# Substitutions in a minibinder against a Streptomyces LuxR-type protein

The target was an HTH luxR-type domain-containing protein from Streptomyces.

Target sequence: MSRTRGVAHAPMPNTRLTPAEIRALSALAEGLDTVSALTKLDIALDTFNRTLRNIGNKQHRYTRASKVHAAYLSGELLLRAALASPEISDDDRKLWVALAAQPDLQATADAVHLSRATTTKRIDDLVARFGAHNAPHLVTLGHAYGLFETTATTGPAKGMSR

Starting minibinder: MIEVRVDGENWVRILFRGGRIYAEARLDGRVYRKSYRTTPEYRKKAEPLLRMTARKVKNARELKELYRLFKVVGRFGEKSARKQAKAERASS

Here is the predicted structure of the unmutated complex.
Amino acid sequence: MSRTRGVAHAPMPNTRLTPAEIRALSALAEGLDTVSALTKLDIALDTFNRTLRNIGNKQHRYTRASKVHAAYLSGELLLRAALASPEISDDDRKLWVALAAQPDLQATADAVHLSRATTTKRIDDLVARFGAHNAPHLVTLGHAYGLFETTATTGPAKGMSR
Amino acid sequence: MIEVRVDGENWVRILFRGGRIYAEARLDGRVYRKSYRTTPEYRKKAEPLLRMTARKVKNARELKELYRLFKVVGRFGEKSARKQAKAERASS
């Protein structure tokens, strides 16, 4: 294990999430708010905020929901169980996909052709309608239902075999 | 009441009373006072975290972090109280 010494210049910086970053996203993915996440992770508020900022810098995602989604897509978060999908209207599906895939609220609003205020209200309604705790948890439910598998353009579908 | 003093200049006091959470603090020569609505349910979640954090404070930087945590707790508690009140009206 000797890779140190007259090393050539290192390759591009590693964008993989650290174990601490993965633990933080796992807490968000299960629907914990800030207070509950701090308690579970046993870390200080400033540490938690720095951790989320570092994740965002690696992913270029600036909402908790989009960070969770990106980590599921990369395989850094593992889905615990698939669930039978409820009926999901086309409008709900479009909003759900946007809040997961877009990097911030303005981009989400643009994708669904609504104001930020209306988009926020629609997200809150979606969270409540599907029994999620919050938007990051709603993203986890979307993965459990196989909702995002229908957007595979080149990649194999993970949920197709389940 | 939660009270932490790190020296003669810097302190924070946090109190749950009458459906609200309050804090007073002196931090770097300034005095701060703030309160938020809350609920008994949210208090059960937040008070242990605030007490645990308070026990770990050793210096002024960590004391300021305790005050920032109070504000986080306060904002989310108030949001939760408003949501709960709305749901109770809707359920007639």
């Amino acid at each position: 294990m000797s890779r140190t010494r007259g090393v050539a210049h290192a390759p591009m910086p590693n964008t993989r999430l650290t174990p601490a970053e993965i633990r933080a996203l796992s807490a968000l993915a299960e629907g914990l708010d800030t207070v509950s996440a701090l308690t579970k992770l046993d870390i200080a508020l400033d540490t938690f905020n720095r951790t989320l900022r570092n994740i965002g810098n690696k992913q270029h995602r600036y909402t908790r929901a989009s960070k969770v989604h990106a980590a599921y897509l990369s395989g850094e978060l593992l889905l615990r169980a698939a669930l039978a999908s409820p009926e999901i209207s086309d409008d709900d599906r479009k909003l759900w996909v946007a809040l997961a895939a877009q990097p911030d609220l303005q981009a989400t609003a643009d994708a669904v052709h609504l104001s930020r205020a209306t988009t926020t209200k629609r997200i809150d309604d979606l969270v409540a309608r599907f029994g999620a705790h919050n938007a990051p948890h709603l993203v986890t439910l979307g993965h459990a239902y196989g909702l995002f598998e229908t957007t595979a353009t080149t990649g194999p579908a993970k949920g197709m075999s389940r | 009441m939660i009270e932490v003093r790190v020296d003669g200049e810097n302190w924070v006091r946090i109190l749950f009373r009458g459906g609200r959470i309050y804090a007073e603090a002196r931090l770097d020569g300034r005095v701060y006072r703030k309160s938020y609505r809350t609920t008994p349910e949210y208090r059960k979640k937040a008070e242990p975290l605030l007490r645990m954090t308070a026990r770990k404070v050793k210096n002024a930087r960590e004391l300021k972090e305790l005050y920032r945590l109070f504000k986080v707790v306060g904002r989310f508690g108030e949001k939760s109280a408003r949501k709960q009140a709305k749901a109770e009206r809707a359920s007639s």

All structures and binding effects described here were predicted by computation, and none was measured in an experiment.

## Round 1: K45E

Lys45, in the binder's first helix, formed a salt bridge with target Asp33 and a hydrogen bond with target Ser36. In the K45E variant, predicted recognition of the target was far poorer than in the starting design.

The variant could not be placed on the target with confidence. Reversing the charge probably turned an attraction to Asp33 into a repulsion. The starting design remained the template, the best design so far and the base for the next substitution.

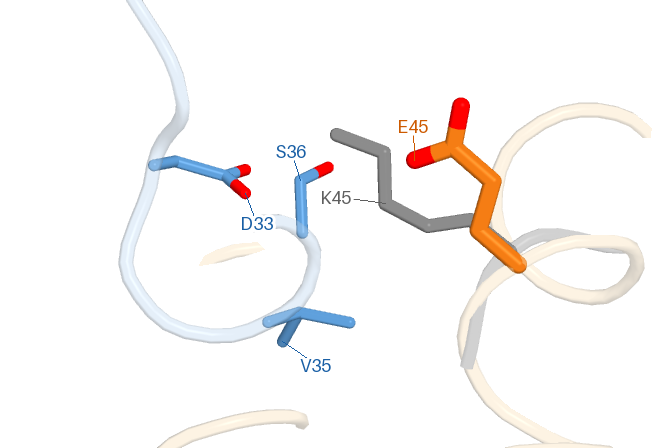
K45E laid onto the template's pose, with the old side chain in gray, the new one in orange, and target Asp33, Val35 and Ser36 in blue. These views use one predicted model apiece and draw its polar contacts as dashes; a bond that most other predictions lack is treated as absent in the text.

## Round 2: A46D

A46D changed the binder's neighboring Ala46, which only grazed target Val35. Next to the template, this variant was predicted to bind much worse.

No reliable binding arrangement emerged, and the substitution was dropped. Aspartate is larger than alanine and costly to strip of water, so it may have fitted badly beside a hydrophobic valine.

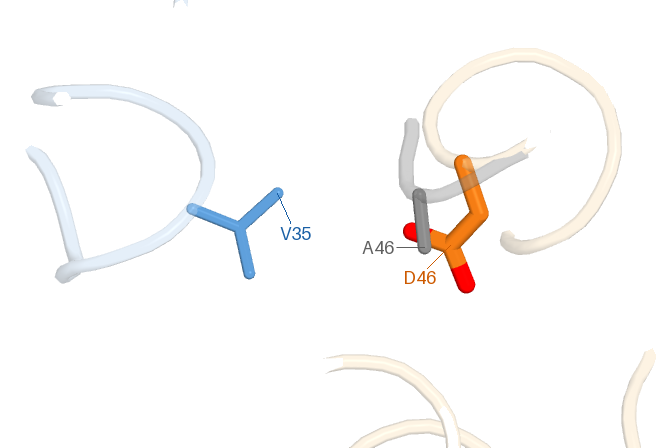
A46D shown with target Val35.

## Round 3: A23G

Ala23 sat in the binder's third strand and had no consistent contact with the target. Modeling suggested that, upon A23G, the binder gained affinity.

Gly23 had no consistent contact either, so the interface did not explain the gain. Removing a methyl group may have altered how the binder's own fold settled. A23G became part of the template.

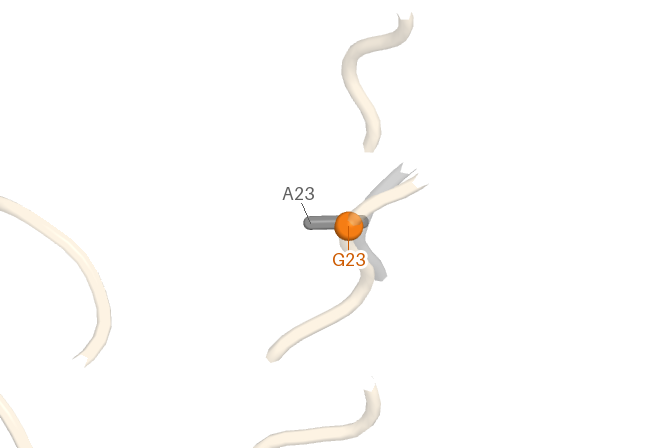
A23G, with no target residue close enough to be drawn.

## Round 4: M52K

Met52, in the binder's first helix, just brushed target Asp42. From the predictions, it would seem that M52K left affinity for the target higher.

Lys52 formed a salt bridge with Asp42. Lysine is long and flexible like methionine, and its positive tip likely turned a marginal contact into a useful one. The template now carried A23G/M52K.

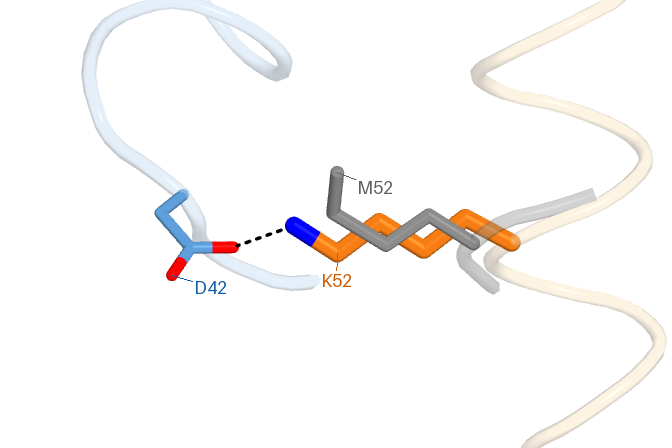
M52K shown with target Asp42.

## Round 5: L49V

Leu49, also in the binder's first helix, rested against target Val35 and Leu38. When placed in the template, L49V seemed highly unfavorable to predicted binding.

Val49 still touched both residues, but packing was lost elsewhere, between binder Lys45 and target Val35 and between binder Val72 and target Leu45. Leucine's particular shape may have helped seat both helices on the target. Leu49 stayed.

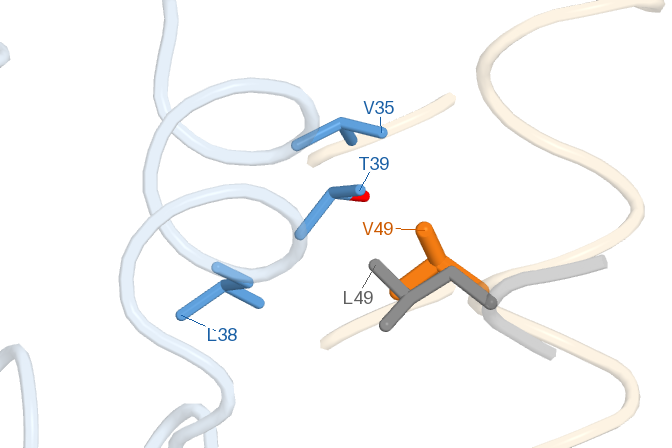
L49V shown with target Val35, Leu38 and Thr39.

## Round 6: K79V

Lys79 lay in the binder's second helix, without any lasting target contact. K79V appeared detrimental to modeled binding.

Val79 made no lasting contact either, leaving no direct explanation. Valine is less comfortable in a helix than lysine, and losing a positive charge might also matter against an acidic site. The template was unchanged.

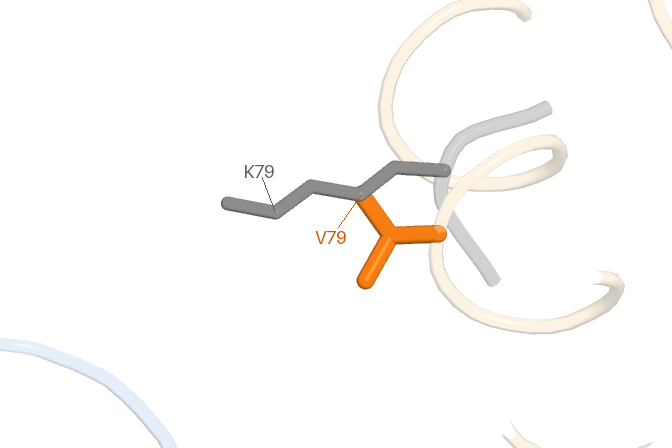
K79V, with no target residue near enough to show.

## Round 7: E65Y

Glu65, in the binder's second helix, packed against target Leu45 and Asp46 and hydrogen-bonded to their backbone, although this put it near the negative charge of Asp46. In the E65Y variant, computed recognition of the target was far poorer than in the template.

Modeling gave no trustworthy complex. Tyrosine removed the like-charge pairing, but its bulky ring probably could not reproduce the carboxylate's hold on the backbone. Glu65 was kept.

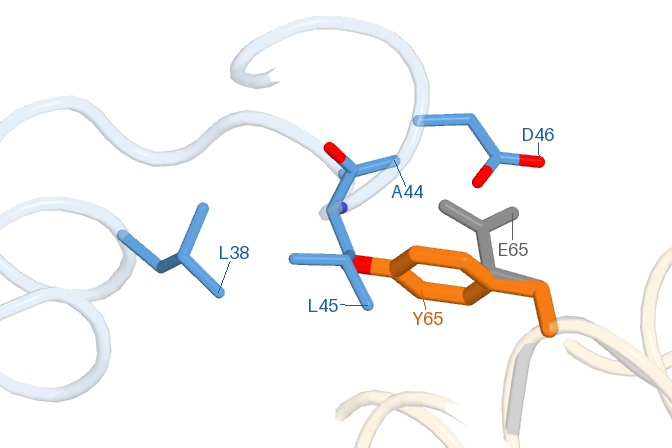
E65Y laid onto the template's pose, with target Leu38, Ala44, Leu45 and Asp46.

## Round 8: K45F

K45F put an aromatic ring in place of binder Lys45, which in this template packed against target Val35 as well as bonding to Asp33 and Ser36. Compared with the template, the variant was predicted to bind far worse.

Its position on the target was uncertain, and it was set aside. Phenylalanine could in principle pack against valine, but it offers neither a salt bridge nor a conventional hydrogen bond. Together with K45E, this suggested that lysine's charged tip was important.

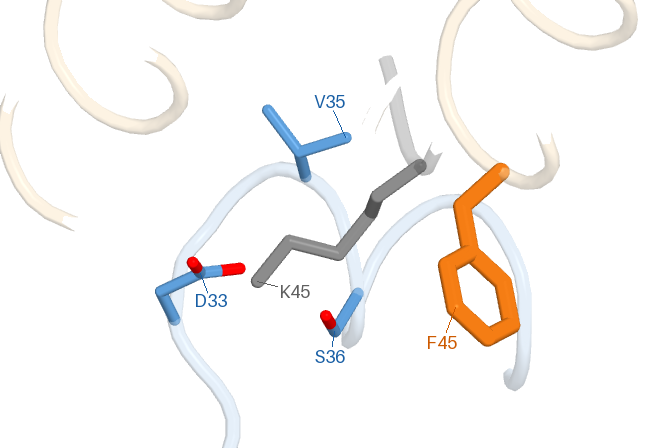
K45F shown with target Asp33, Val35 and Ser36.

## Round 9: E65V

E65V placed a small, branched side chain where binder Glu65 had reached the backbone of target Leu45 and Asp46. Modeling suggested that the binder lost a great deal of affinity.

Val65 retained only the packing against Asp46. The backbone hydrogen bonds and the Leu45 contact were gone, which apparently outweighed any relief from charge repulsion. The template kept its glutamate.

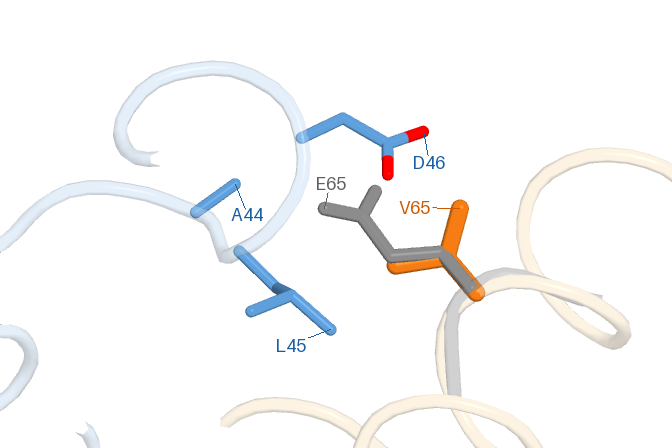
E65V shown with target Ala44, Leu45 and Asp46.

## Round 10: K86R

Lys86, toward the end of the binder's second helix, made only glancing contact with target Asp125. It would seem that K86R left predicted affinity about where it was.

Arg86 had no persistent target contact. The substitution preserved the positive charge and gave up very little, which may be why it hardly mattered. It was not carried forward.

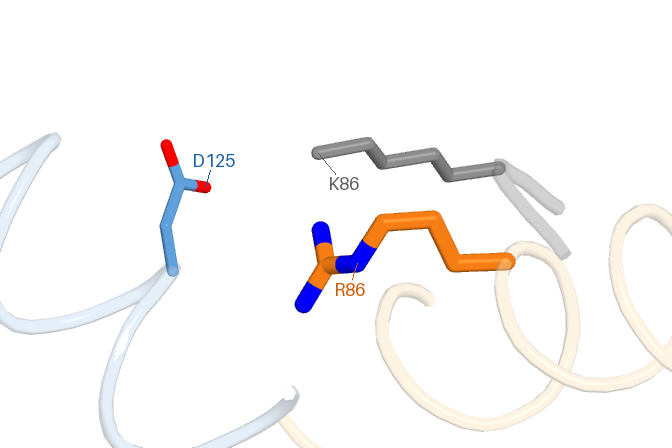
K86R shown with target Asp125.

## Round 11: E65H

E65H introduced a polar ring in place of binder Glu65, the hydrogen-bond partner of the target backbone at Leu45 and Asp46. Placed in the template, it seemed unfavorable to computed binding.

His65 packed against Asp46 and hydrogen-bonded to it, but no longer engaged Leu45. Having a hydrogen bond may explain why histidine cost less than valine or tyrosine. The template again stayed as it was.

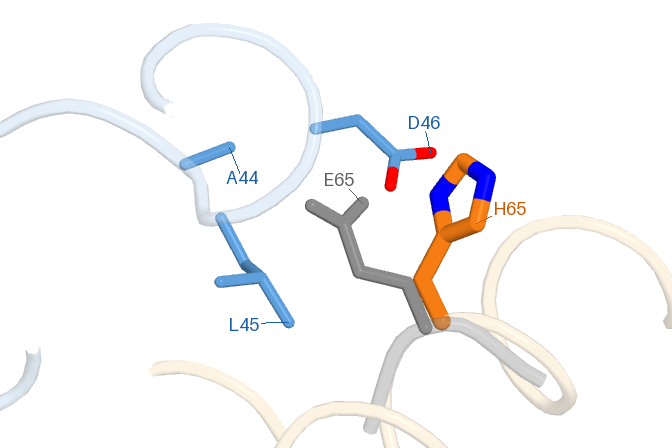
E65H shown with target Ala44, Leu45 and Asp46.

## Round 12: E65W

E65W put the largest side chain of all where binder Glu65 lay against target Leu45 and Asp46. The substitution appeared severely detrimental to predicted binding.

As with tyrosine, no dependable placement was found, and the variant was dropped. Tryptophan's side chain cannot accept hydrogen bonds from backbone amides as a carboxylate can, and its bulk may have added to the problem.

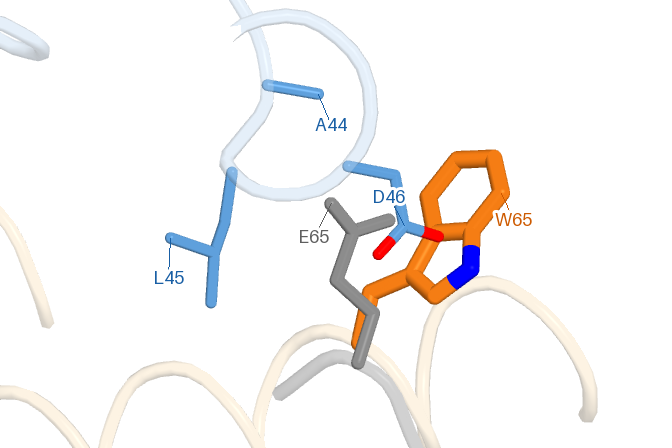
E65W shown with target Ala44, Leu45 and Asp46.

## Round 13: L49M

L49M exchanged binder Leu49, nestled against target Val35 and Leu38, for an unbranched hydrophobic residue of similar size. In this variant, predicted recognition of the target was much poorer than in the template.

The modeled complex was too uncertain for its contacts to be read. Since both valine and methionine fared badly, hydrophobicity alone was probably not enough, and leucine's combination of reach and branching seemed to matter. Leu49 was retained.

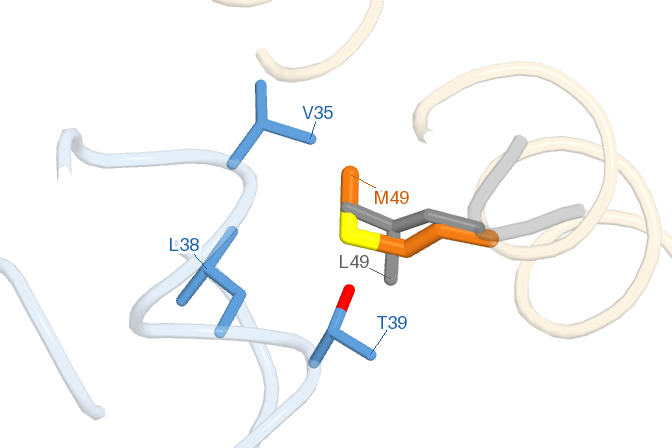
L49M shown with target Val35, Leu38 and Thr39.

## Round 14: A46V

A46V added two methyl groups to binder Ala46, which lightly touched target Val35. Next to the template, the variant was expected to bind far worse.

It found no convincing position on the target, so Ala46 stayed. A charged and a hydrophobic replacement had now both been costly, pointing to limited room as the likely shared cause. Both also favor a helix less than alanine does.

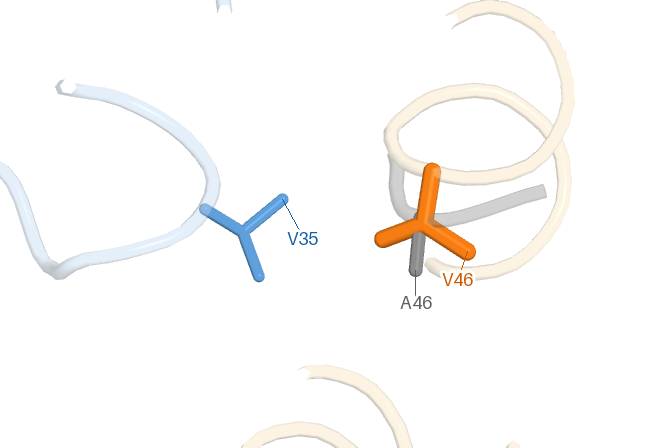
A46V shown with target Val35.

## Round 15: F76E

Phe76, in the binder's second helix, leaned on target Thr34. Modeling suggested that, upon F76E, the binder gained a great deal of affinity.

Glu76 packed against target Asp33 and Thr34, hydrogen-bonded to the backbone of Thr34 and Val35, and also bonded to the Thr34 side chain. These residues sit at the start of a target helix, where exposed backbone amides typically welcome a carboxylate. This capping probably outweighed both the nearby negative charge of Asp33 and the loss of a hydrogen bond from binder Tyr42 to that aspartate. F76E joined the template.

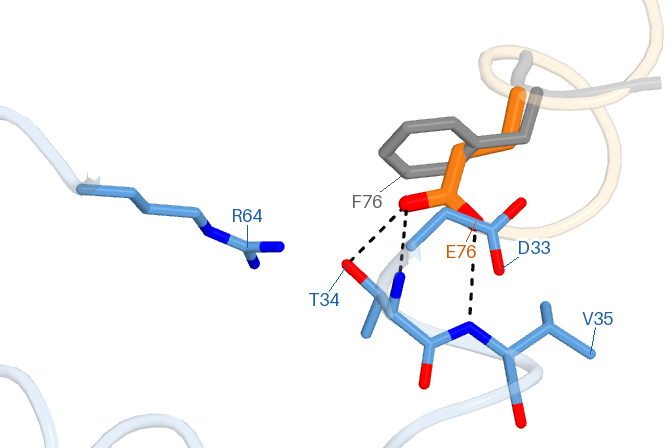
F76E shown with target Asp33, Thr34, Val35 and Arg64.

## The A23G/M52K/F76E design

The best design overall carried A23G/M52K/F76E. It was predicted to bind far better than the starting minibinder, and its interface was modeled with confidence.

Final sequence: MIEVRVDGENWVRILFRGGRIYGEARLDGRVYRKSYRTTPEYRKKAEPLLRKTARKVKNARELKELYRLFKVVGREGEKSARKQAKAERASS

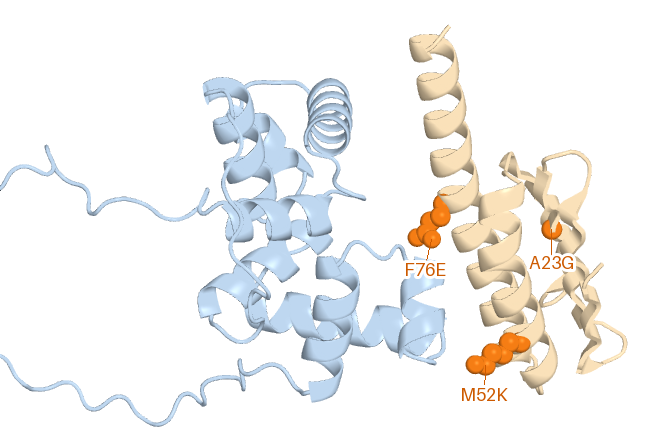
The whole final complex, with the target in pale blue, the binder in pale orange and the A23G/M52K/F76E substitutions as orange spheres.

## What this target wants from a binder

The predictions favored a closely fitted hydrophobic center presented by two helices. Binder Leu49 covered target Val35 and Leu38, binder Tyr42 met Val35, and binder Val72 lay against target Thr34 and Leu45. Among the residues tried, position 49 did best with leucine and position 46 with the small alanine.

Around that center, the models favored positive side chains facing the target's aspartates, with binder Lys45 pairing with Asp33 and binder Lys52 with Asp42. The final model also linked binder Arg68 to target Asp46, binder Lys86 to target Asp125, and binder Lys83 to the backbone of target His133, though no round isolated the value of those bonds.

Despite the site's acidity, the predictions preferred glutamate at binder positions 65 and 76, where it could hydrogen-bond to the target backbone. They argued against aromatic or hydrophobic residues at those two positions, removing the positive charge at 45, enlarging 46, reshaping 49 or putting valine at 79. A like charge nearby was not, by itself, a reason to give up a well-placed glutamate.